The target surface covered by this minibinder is a patch of helices and loops on phosphoglycolate phosphatase from Alphaproteobacteria. It mixes aliphatic side chains and glycine-containing loops with charged groups, several of them arginines. All structures and binding effects described here come from computation, and none has been measured in a laboratory.

Target sequence: MRAILRAVLFDLDGTLIHSLPDLVAAVNRMLAAEGRPALESEAIKAMVGDGADALVSRAFAASGGLPGPEVGPYLDRFMADYEPRSAETTRPWPGVVETLEELRRRGLALAVCTNKPRAATHEVLGALGLAEYFHVVVASDDAPAIKPDPAHVRVILERLGVSADAAVMVGDSINDILSARRAGVRSVALSFGYAHGPVEALGADRVIHRFDQLPDALADLYP

Starting binder: MDEAERAFLRAFVRWFFEEEPEGLSEPPTDEEVERVAAYMMQRYASEISLPKDELKEVIRELRQ

Here is the predicted structure of the unmutated complex.
């Protein structure tokens, strides 16, 4: 039984876009507002990928603990500050736009599968002119659980009407690979994203080192 | 079921030992394992999808 590729699902931060500088700036503005020293970019990079709640919580934990009894108010202020500035320095990785155009020309359905909150996700996709490529966007508040839970992937497959064996997940972290695996979806890992550690050990079906290698990697998975 | 997660965790701990020597004895003491595991859970939270107890077991395995 041979499946034909019908859909490609993409992580956002570290996969489609280089968003770390704007995230670092926003985290450090949040900390400065509480009278705290800035964190280094590499420290903040390690906090990204598990949603905005986790990012805010981890940043405060690294700098003296949460200033009040609840994270919610700080998360709200962080998001209100970050969203309108989410594309100041954020840009697609080299080759992303050309690759998305090629995949769309091939008739593939394209989706975003991100632990980023919905409002920030739509803001950055809109500001970068990427929103038009995606049939479905599932952000952190669009499914009952974030990656590595398969819920995001399953919501996308349902909305697209595509079976798991006809889809590929593209991402840079263990969250992406595990969420895909748990949903029965093949995966391509990127070596140039934000995750630490050996990319080959993620257990993806393929690894690429430049985004423009994706069409060939997909052809290898679906000959 | 979680064999892929544990395989990745093992590879990640090896990578960590190459990049950030933490002064573990061979074999490591329980206090050393707890200190390194706590550090890794804080520093690399996004890379570690398994509980701290699993991480500690992997640290012990790789330091004999």
């Amino acid at each position: 039984m041979r499946a034909i590729l019908r859909a490609v699902l993409f992580d956002l931060d570290g996969t489609l876009i280089h968003s770390l500088p704007d995230l670092v700036a926003a985290v450090n503005r949040m900390l400065a507002a509480e009278g705290r020293p800035a964190l280094e970019s590499e420290a903040i990079k390690a906090m990204v990928g598990d949603g905005a709640d986790a990012l805010v919580s981890r940043a405060f934990a690294a700098s003296g603990g949460l200033p009040g009894p609840e994270v919610g108010p700080y998360l709200d202020r962080f998001m209100a500050d970050y969203e309108p500035r989410s594309a100041e320095t954020t840009r697609p990785w080299p080759g992303v736009v050309e690759t998305l155009e090629e995949l769309r020309r091939r008739g593939l359905a394209l989706a975003v599968c991100t632990n980023k909150p919905r409002a920030a996700t739509h803001e950055v996709l809109g500001a970068l002119g990427l929103a038009e490529y995606f049939h479905v966007v599932v952000a952190s508040d669009d499914a009952p659980a974030i990656k590595p839970d398969p819920a995001h992937v399953r919501v996308i497959l349902e909305r697209l009407g595509v079976s798991a064996d006809a889809a590929v997940m593209v991402g840079d972290s263990i969250n992406d690979i595990l969420s895909a695996r748990r949903a029965g979806v093949r995966s391509v890992a990127l070596s140039f994203g934000y995750a630490h550690g050996p990319v080959e050990a993620l257990g993806a079906d393929r690894v690429i080192h430049r985004f423009d290698q994706l069409p060939d990697a997909l052809a290898d998975l679906y000959p | 079921m979680d064999e892929a997660e544990r395989a990745f965790l093992r590879a990640f701990v090896r990578w960590f030992f190459e990049e950030e020597p933490e002064g573990l004895s061979e074999p490591p003491t329980d206090e050393e394992v707890e200190r390194v595991a706590a550090y890794m859970m804080q520093r690399y939270a996004s890379e570690i999808s398994l509980p701290k107890d699993e991480l500690k077991e992997v640290i012990r395995e790789l330091r004999q």

Each trial mutates the binder and is compared with the baseline, the best design so far. The first baseline is the starting binder, which the prediction cannot place on the target with confidence.

Trial 1 combines Phe12→Trp + Ser46→Ile, and the variant ranks lower. It enlarges an aromatic ring in helix 1 and replaces a loop hydroxyl with a branched hydrocarbon. Neither version docks reliably, so contacts offer no explanation.

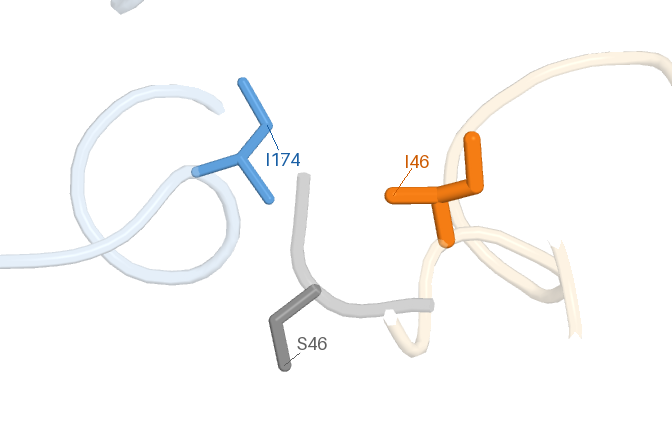
Ser46→Ile near target Ile174, with the old binder overlaid on the new pose; old side chains are gray, new ones orange and target residues blue. Only one of the repeated predictions is pictured each time, with dashes for its possible hydrogen bonds; some don't hold up in repeat predictions, and the text doesn't count them.

In trial 2, Glu5→Arg + Tyr44→Glu, predicted affinity decreases. A charge is reversed in helix 1 and a loop aromatic becomes acidic. The placement stays uncertain, and the two effects cannot be separated.

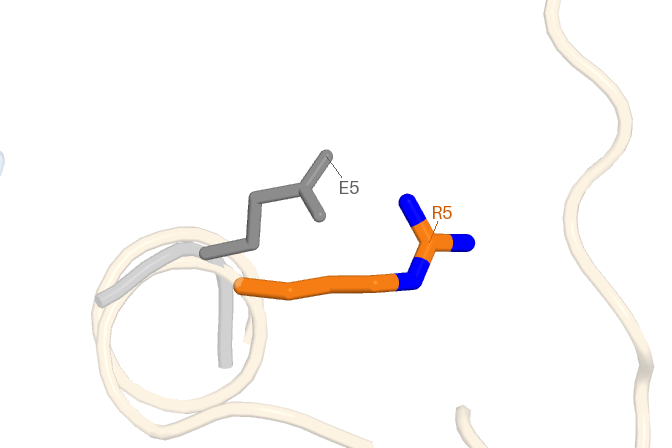
Glu5→Arg, with the old binder overlaid on the new pose and no target residue near enough to draw.

With Arg43→Phe + Glu47→Ala, trial 3 is predicted to bind worse. Hydrophobic groups replace charges in helix 2 and the following loop, without establishing a dependable interface.

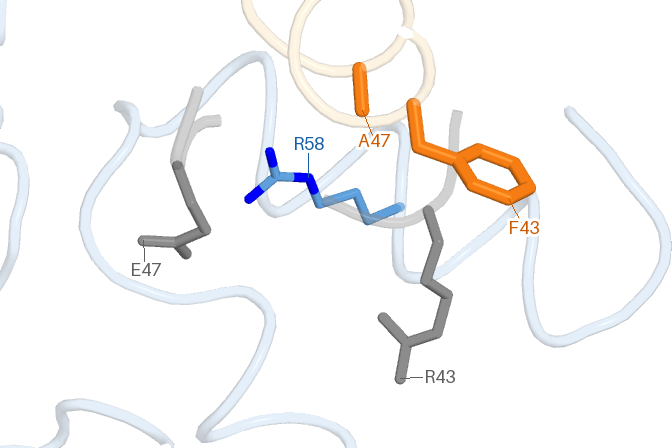
Arg43→Phe + Glu47→Ala and target Arg58, with the old binder overlaid on the new pose.

Trial 4 makes Glu5→Asp + Phe8→Leu, and computed binding goes down. Helix 1 keeps its charge, but has a shorter acid and loses an aromatic ring. Again there are no trustworthy contacts to compare.

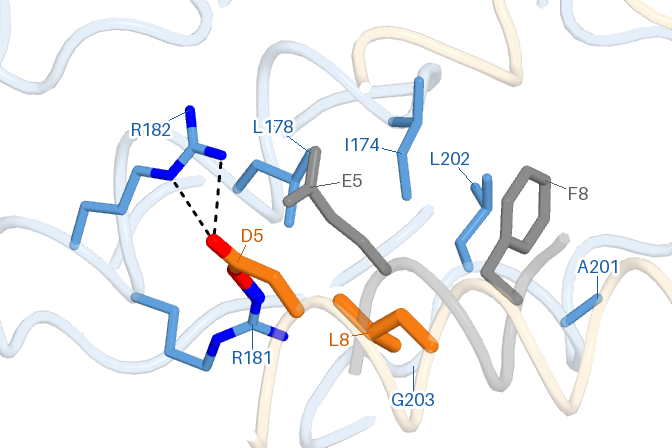
Phe8→Leu + Glu5→Asp with target Ile174, Leu178, Arg181, Arg182, Ala201, Leu202 and Gly203.

Arg43→Ala, in trial 5, ranks lower. Alanine suits a helix, so the loss may reflect the missing length or charge of arginine, although the uncertain pose cannot show this.

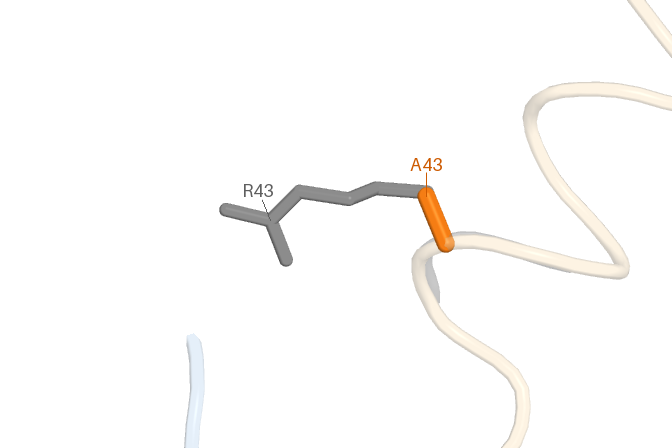
Arg43→Ala, with the old binder overlaid on the new pose and no target residue within drawing range.

Trial 6, Phe8→Tyr, is expected to enhance affinity. The binder now takes a defined position, with Tyr8 of helix 1 resting against target Ile174, Ala201 and Leu202. An aromatic ring suits this aliphatic patch, though phenylalanine has one too, and no hydrogen bond appears that would explain the benefit of the hydroxyl. This variant becomes the baseline.

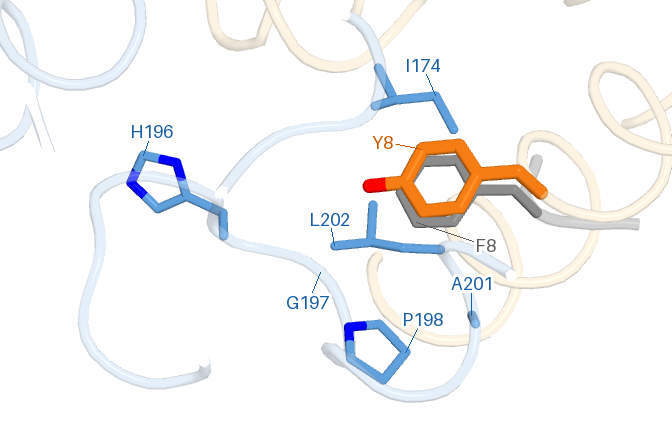
Phe8→Tyr among target Ile174, His196, Gly197, Pro198, Ala201 and Leu202.

For Phe12→Val, trial 7, predicted affinity decreases sharply. In the baseline, Phe12 lies against target His196 and Gly197; with valine, the pose becomes unreliable. Glycine leaves backbone exposed for a flat ring to cover, which a short, branched side chain probably cannot do.

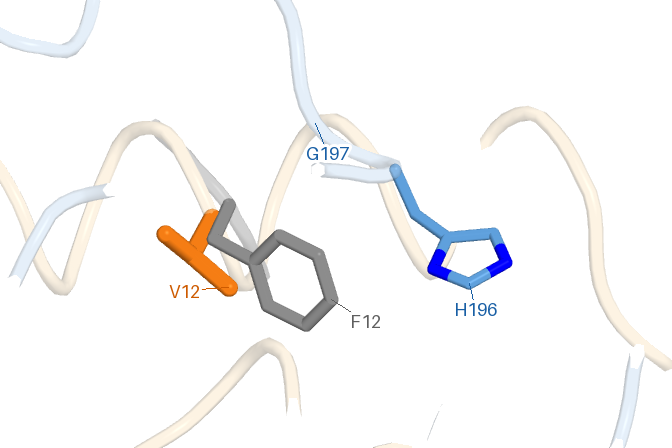
Phe12→Val by target His196 and Gly197, with the variant overlaid on the earlier pose.

Trial 8 introduces Ala45→Glu and is predicted to bind worse. Ala45, in the loop after helix 2, touches target Arg58. Glutamate might seem a natural partner for arginine, yet confidence in the docking is lost, perhaps because this site favors compact nonpolar contact.

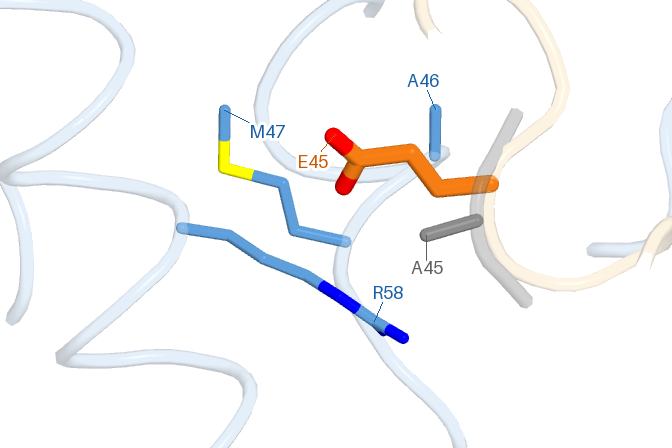
Ala45→Glu with target Ala46, Met47 and Arg58.

Phe12→Asp ranks far lower in trial 9. The ring that covers target His196 and Gly197 gives way to a small carboxylate, and the binder loses its defined placement. That both valine and aspartate do so poorly suggests that the broad ring matters more than hydrophobicity alone.

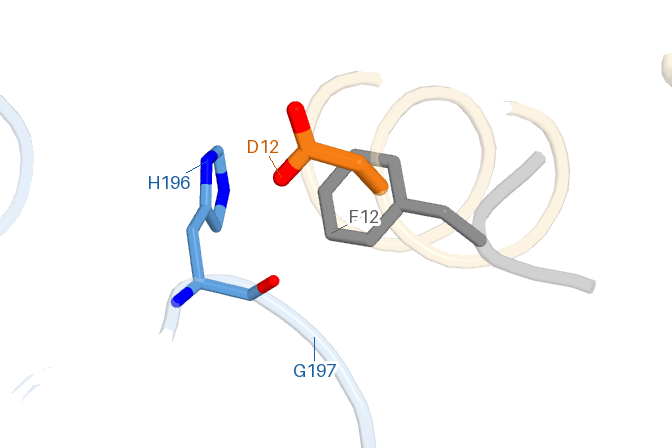
Phe12→Asp beside target His196 and Gly197.

Trial 10 pairs Ala4→Ile + Trp15→Leu, and computed binding goes down. In helix 1, Ala4 meets target Arg181, while Trp15 spans target His196, Gly197 and Pro198. The variant has no dependable pose. Crowding at position 4, loss of the indole surface, or both could be responsible.

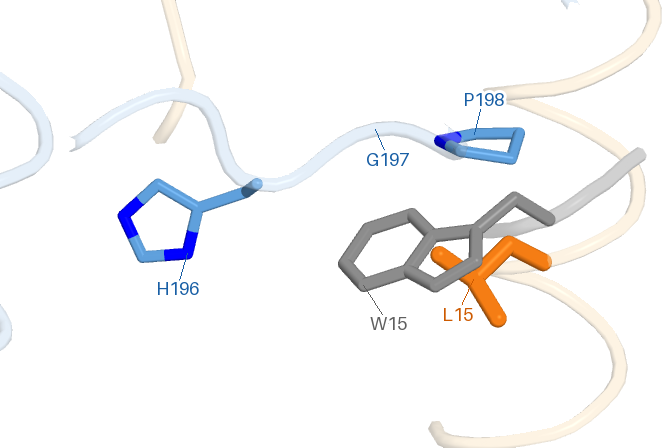
Trp15→Leu with target His196, Gly197 and Pro198.

Arg43→Leu, in trial 11, is expected to reduce affinity greatly. The binder's Arg43 only grazes target Glu42, Ala43, Ala46 and His196, yet its replacement leaves the docking uncertain. Such light contacts do not explain so large a loss. A role for its charge or for its support of the binder's fold would fit the earlier alanine and phenylalanine variants too.

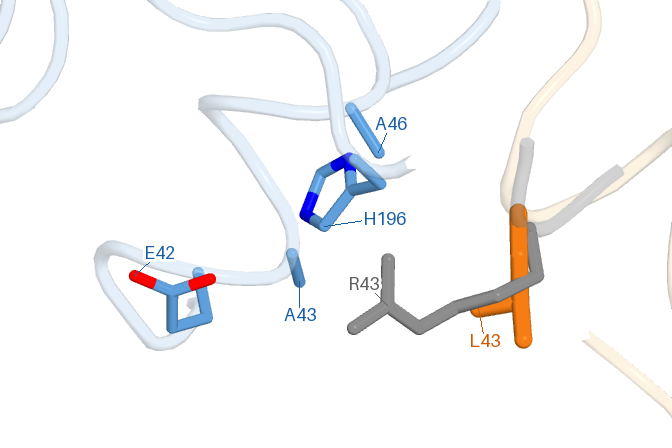
Arg43→Leu near target Glu42, Ala43, Ala46 and His196, with the variant overlaid on the earlier pose.

With Glu5→Ser in trial 12, predicted affinity is essentially unchanged. Glu5 leans on target Leu178 and forms a salt bridge with target Arg182, whereas serine just brushes them. The bridge seems dispensable, as ion pairs exposed to water often are. The baseline keeps glutamate.

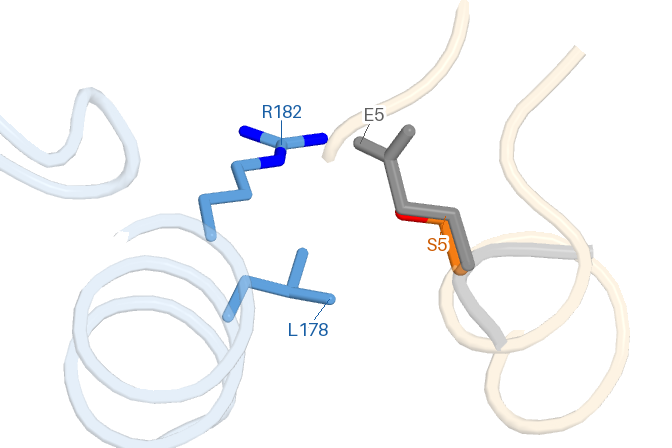
Glu5→Ser beside target Leu178 and Arg182.

Trial 13 makes Ala45→Pro, and computed binding goes up sharply. Where alanine meets only target Arg58, proline also fits against target Ala46 and Met47, and its backbone accepts a hydrogen bond from Arg58. The binder's neighboring Ser46 gains hydrogen bonds to Arg58 and the backbone of Met47. Proline probably both adds nonpolar surface and holds the loop in a shape suited to these bonds. It joins Tyr8 in the baseline.

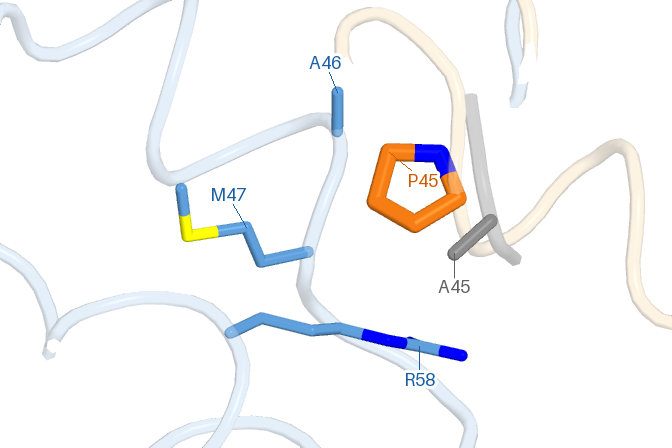
Ala45→Pro with target Ala46, Met47 and Arg58.

Glu26→Arg, trial 14, ranks about level with the baseline and is not kept. Neither side chain at this loop position makes lasting contact with the target, which may be why the charge reversal is tolerated. Elsewhere, the binder's Glu47 loses contact with target Ala195, at no evident cost.

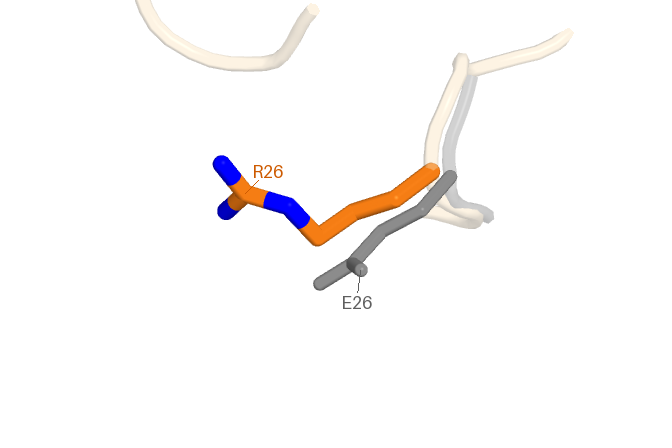
Glu26→Arg, with no target residue close enough to draw.

Trial 15, Tyr44→Leu + Pro45→Lys, is predicted to bind much worse. The baseline has Tyr44 against target His196 and Pro45 against target Ala46, Met47 and Arg58; the variant cannot be placed reliably. Lysine frees the loop and could repel Arg58, while leucine removes an aromatic contact, but neither mutation can be singled out.

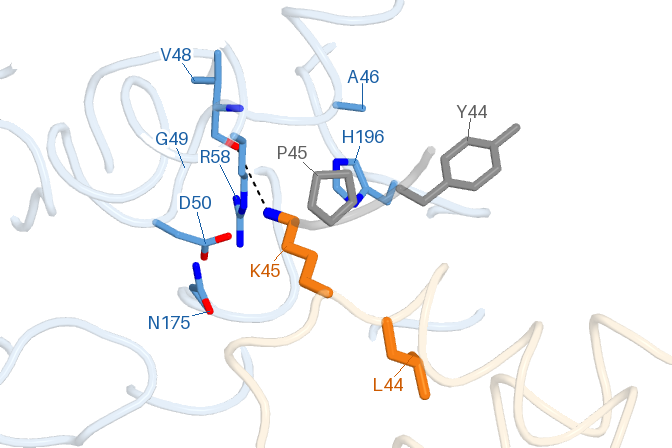
Tyr44→Leu + Pro45→Lys with target Ala46, Val48, Gly49, Asp50, Arg58, Asn175 and His196.

In trial 16, Glu47→Ser + Ile48→Leu, predicted affinity increases. Glu47 contacts target Ala195 and His196 and hydrogen-bonds to the latter's backbone, whereas Ser47 only skims target Ile174 and His196. Position 48 has no persistent target contact in either form. The contacts do not account for the gain, which could arise within the binder's loop from either mutation. Both enter the baseline.

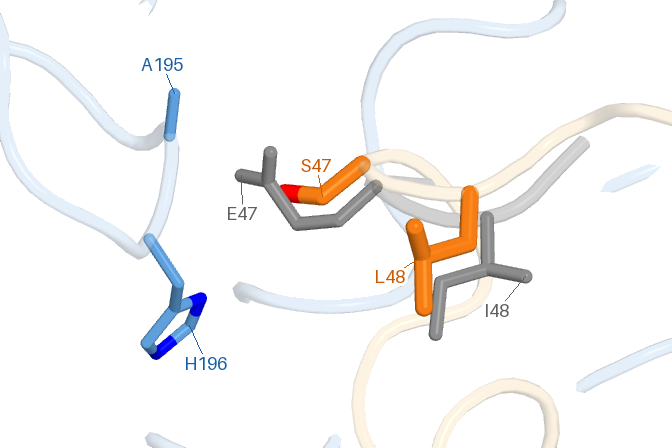
Glu47→Ser + Ile48→Leu near target Ala195 and His196.

Trp15→Gln ranks lower in trial 17. Tryptophan covers target Gly197 and Pro198, but glutamine reaches only Gly197. New hydrogen bonds link binder Glu19 to target His196, binder Ser46 to target Asp50, and binder Ser47 to the His196 backbone. Meanwhile, helix 1 loses the salt bridge from Asp2 to target Arg182, and the contacts of Ala4 with target Arg181 and Ala11 with target Ala201. The indole appears to help seat the helix, and the added polar bonds do not compensate.

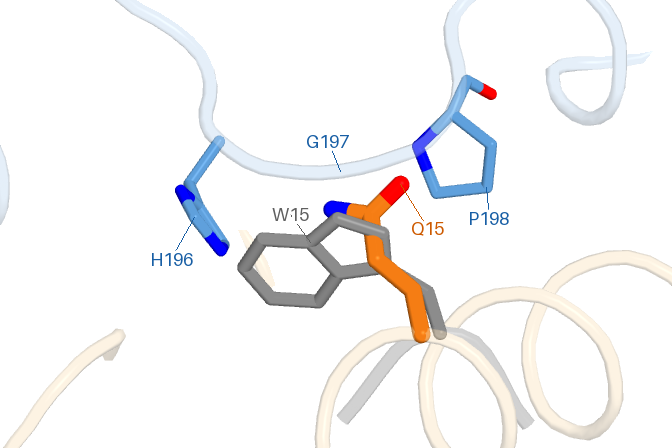
Trp15→Gln beside target His196, Gly197 and Pro198.

The best design overall is that of trial 16, carrying Phe8→Tyr + Ala45→Pro + Glu47→Ser + Ile48→Leu. It ranks far higher than the start, and its interface is predicted with confidence.

Final binder: MDEAERAYLRAFVRWFFEEEPEGLSEPPTDEEVERVAAYMMQRYPSSLSLPKDELKEVIRELRQ

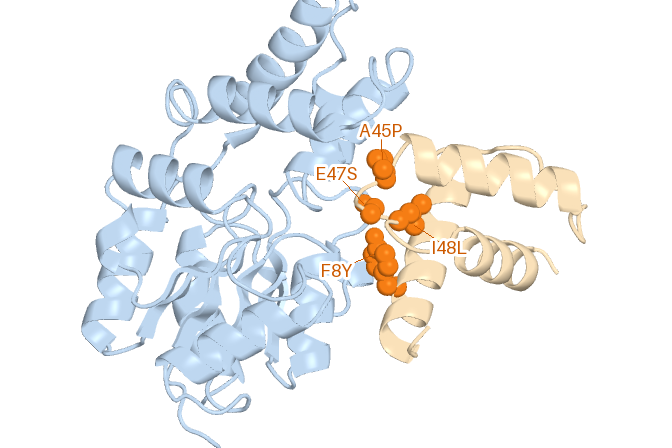
The final complex, with the target pale blue, the binder pale orange and side chains that differ from the start as orange spheres.

For this target, the predictions favor an aromatic face on helix 1: Tyr8 on target Ile174, Ala201 and Leu202, Phe12 on target His196 and Gly197, and Trp15 on target Gly197 and Pro198. Small binder residues, Ala4 and Ala11, flank these rings. Binder Asp2 and Glu5 pair with target Arg182, although serine does about as well at position 5.

They also favor a constrained loop after helix 2. Here Tyr44 meets target His196, Pro45 fits against target Ala46, Met47 and Arg58, and the small, polar Ser46 hydrogen-bonds to Arg58 and the backbone of target Ala46, Met47 and Val48. Ser47 and Leu48 are favored as a pair, and Arg43 is worth retaining despite its light contact. The predictions argue against small side chains at binder position 12, hydrophobic replacements at 43, charge at 45, and trading the ring at 15 for polar contacts.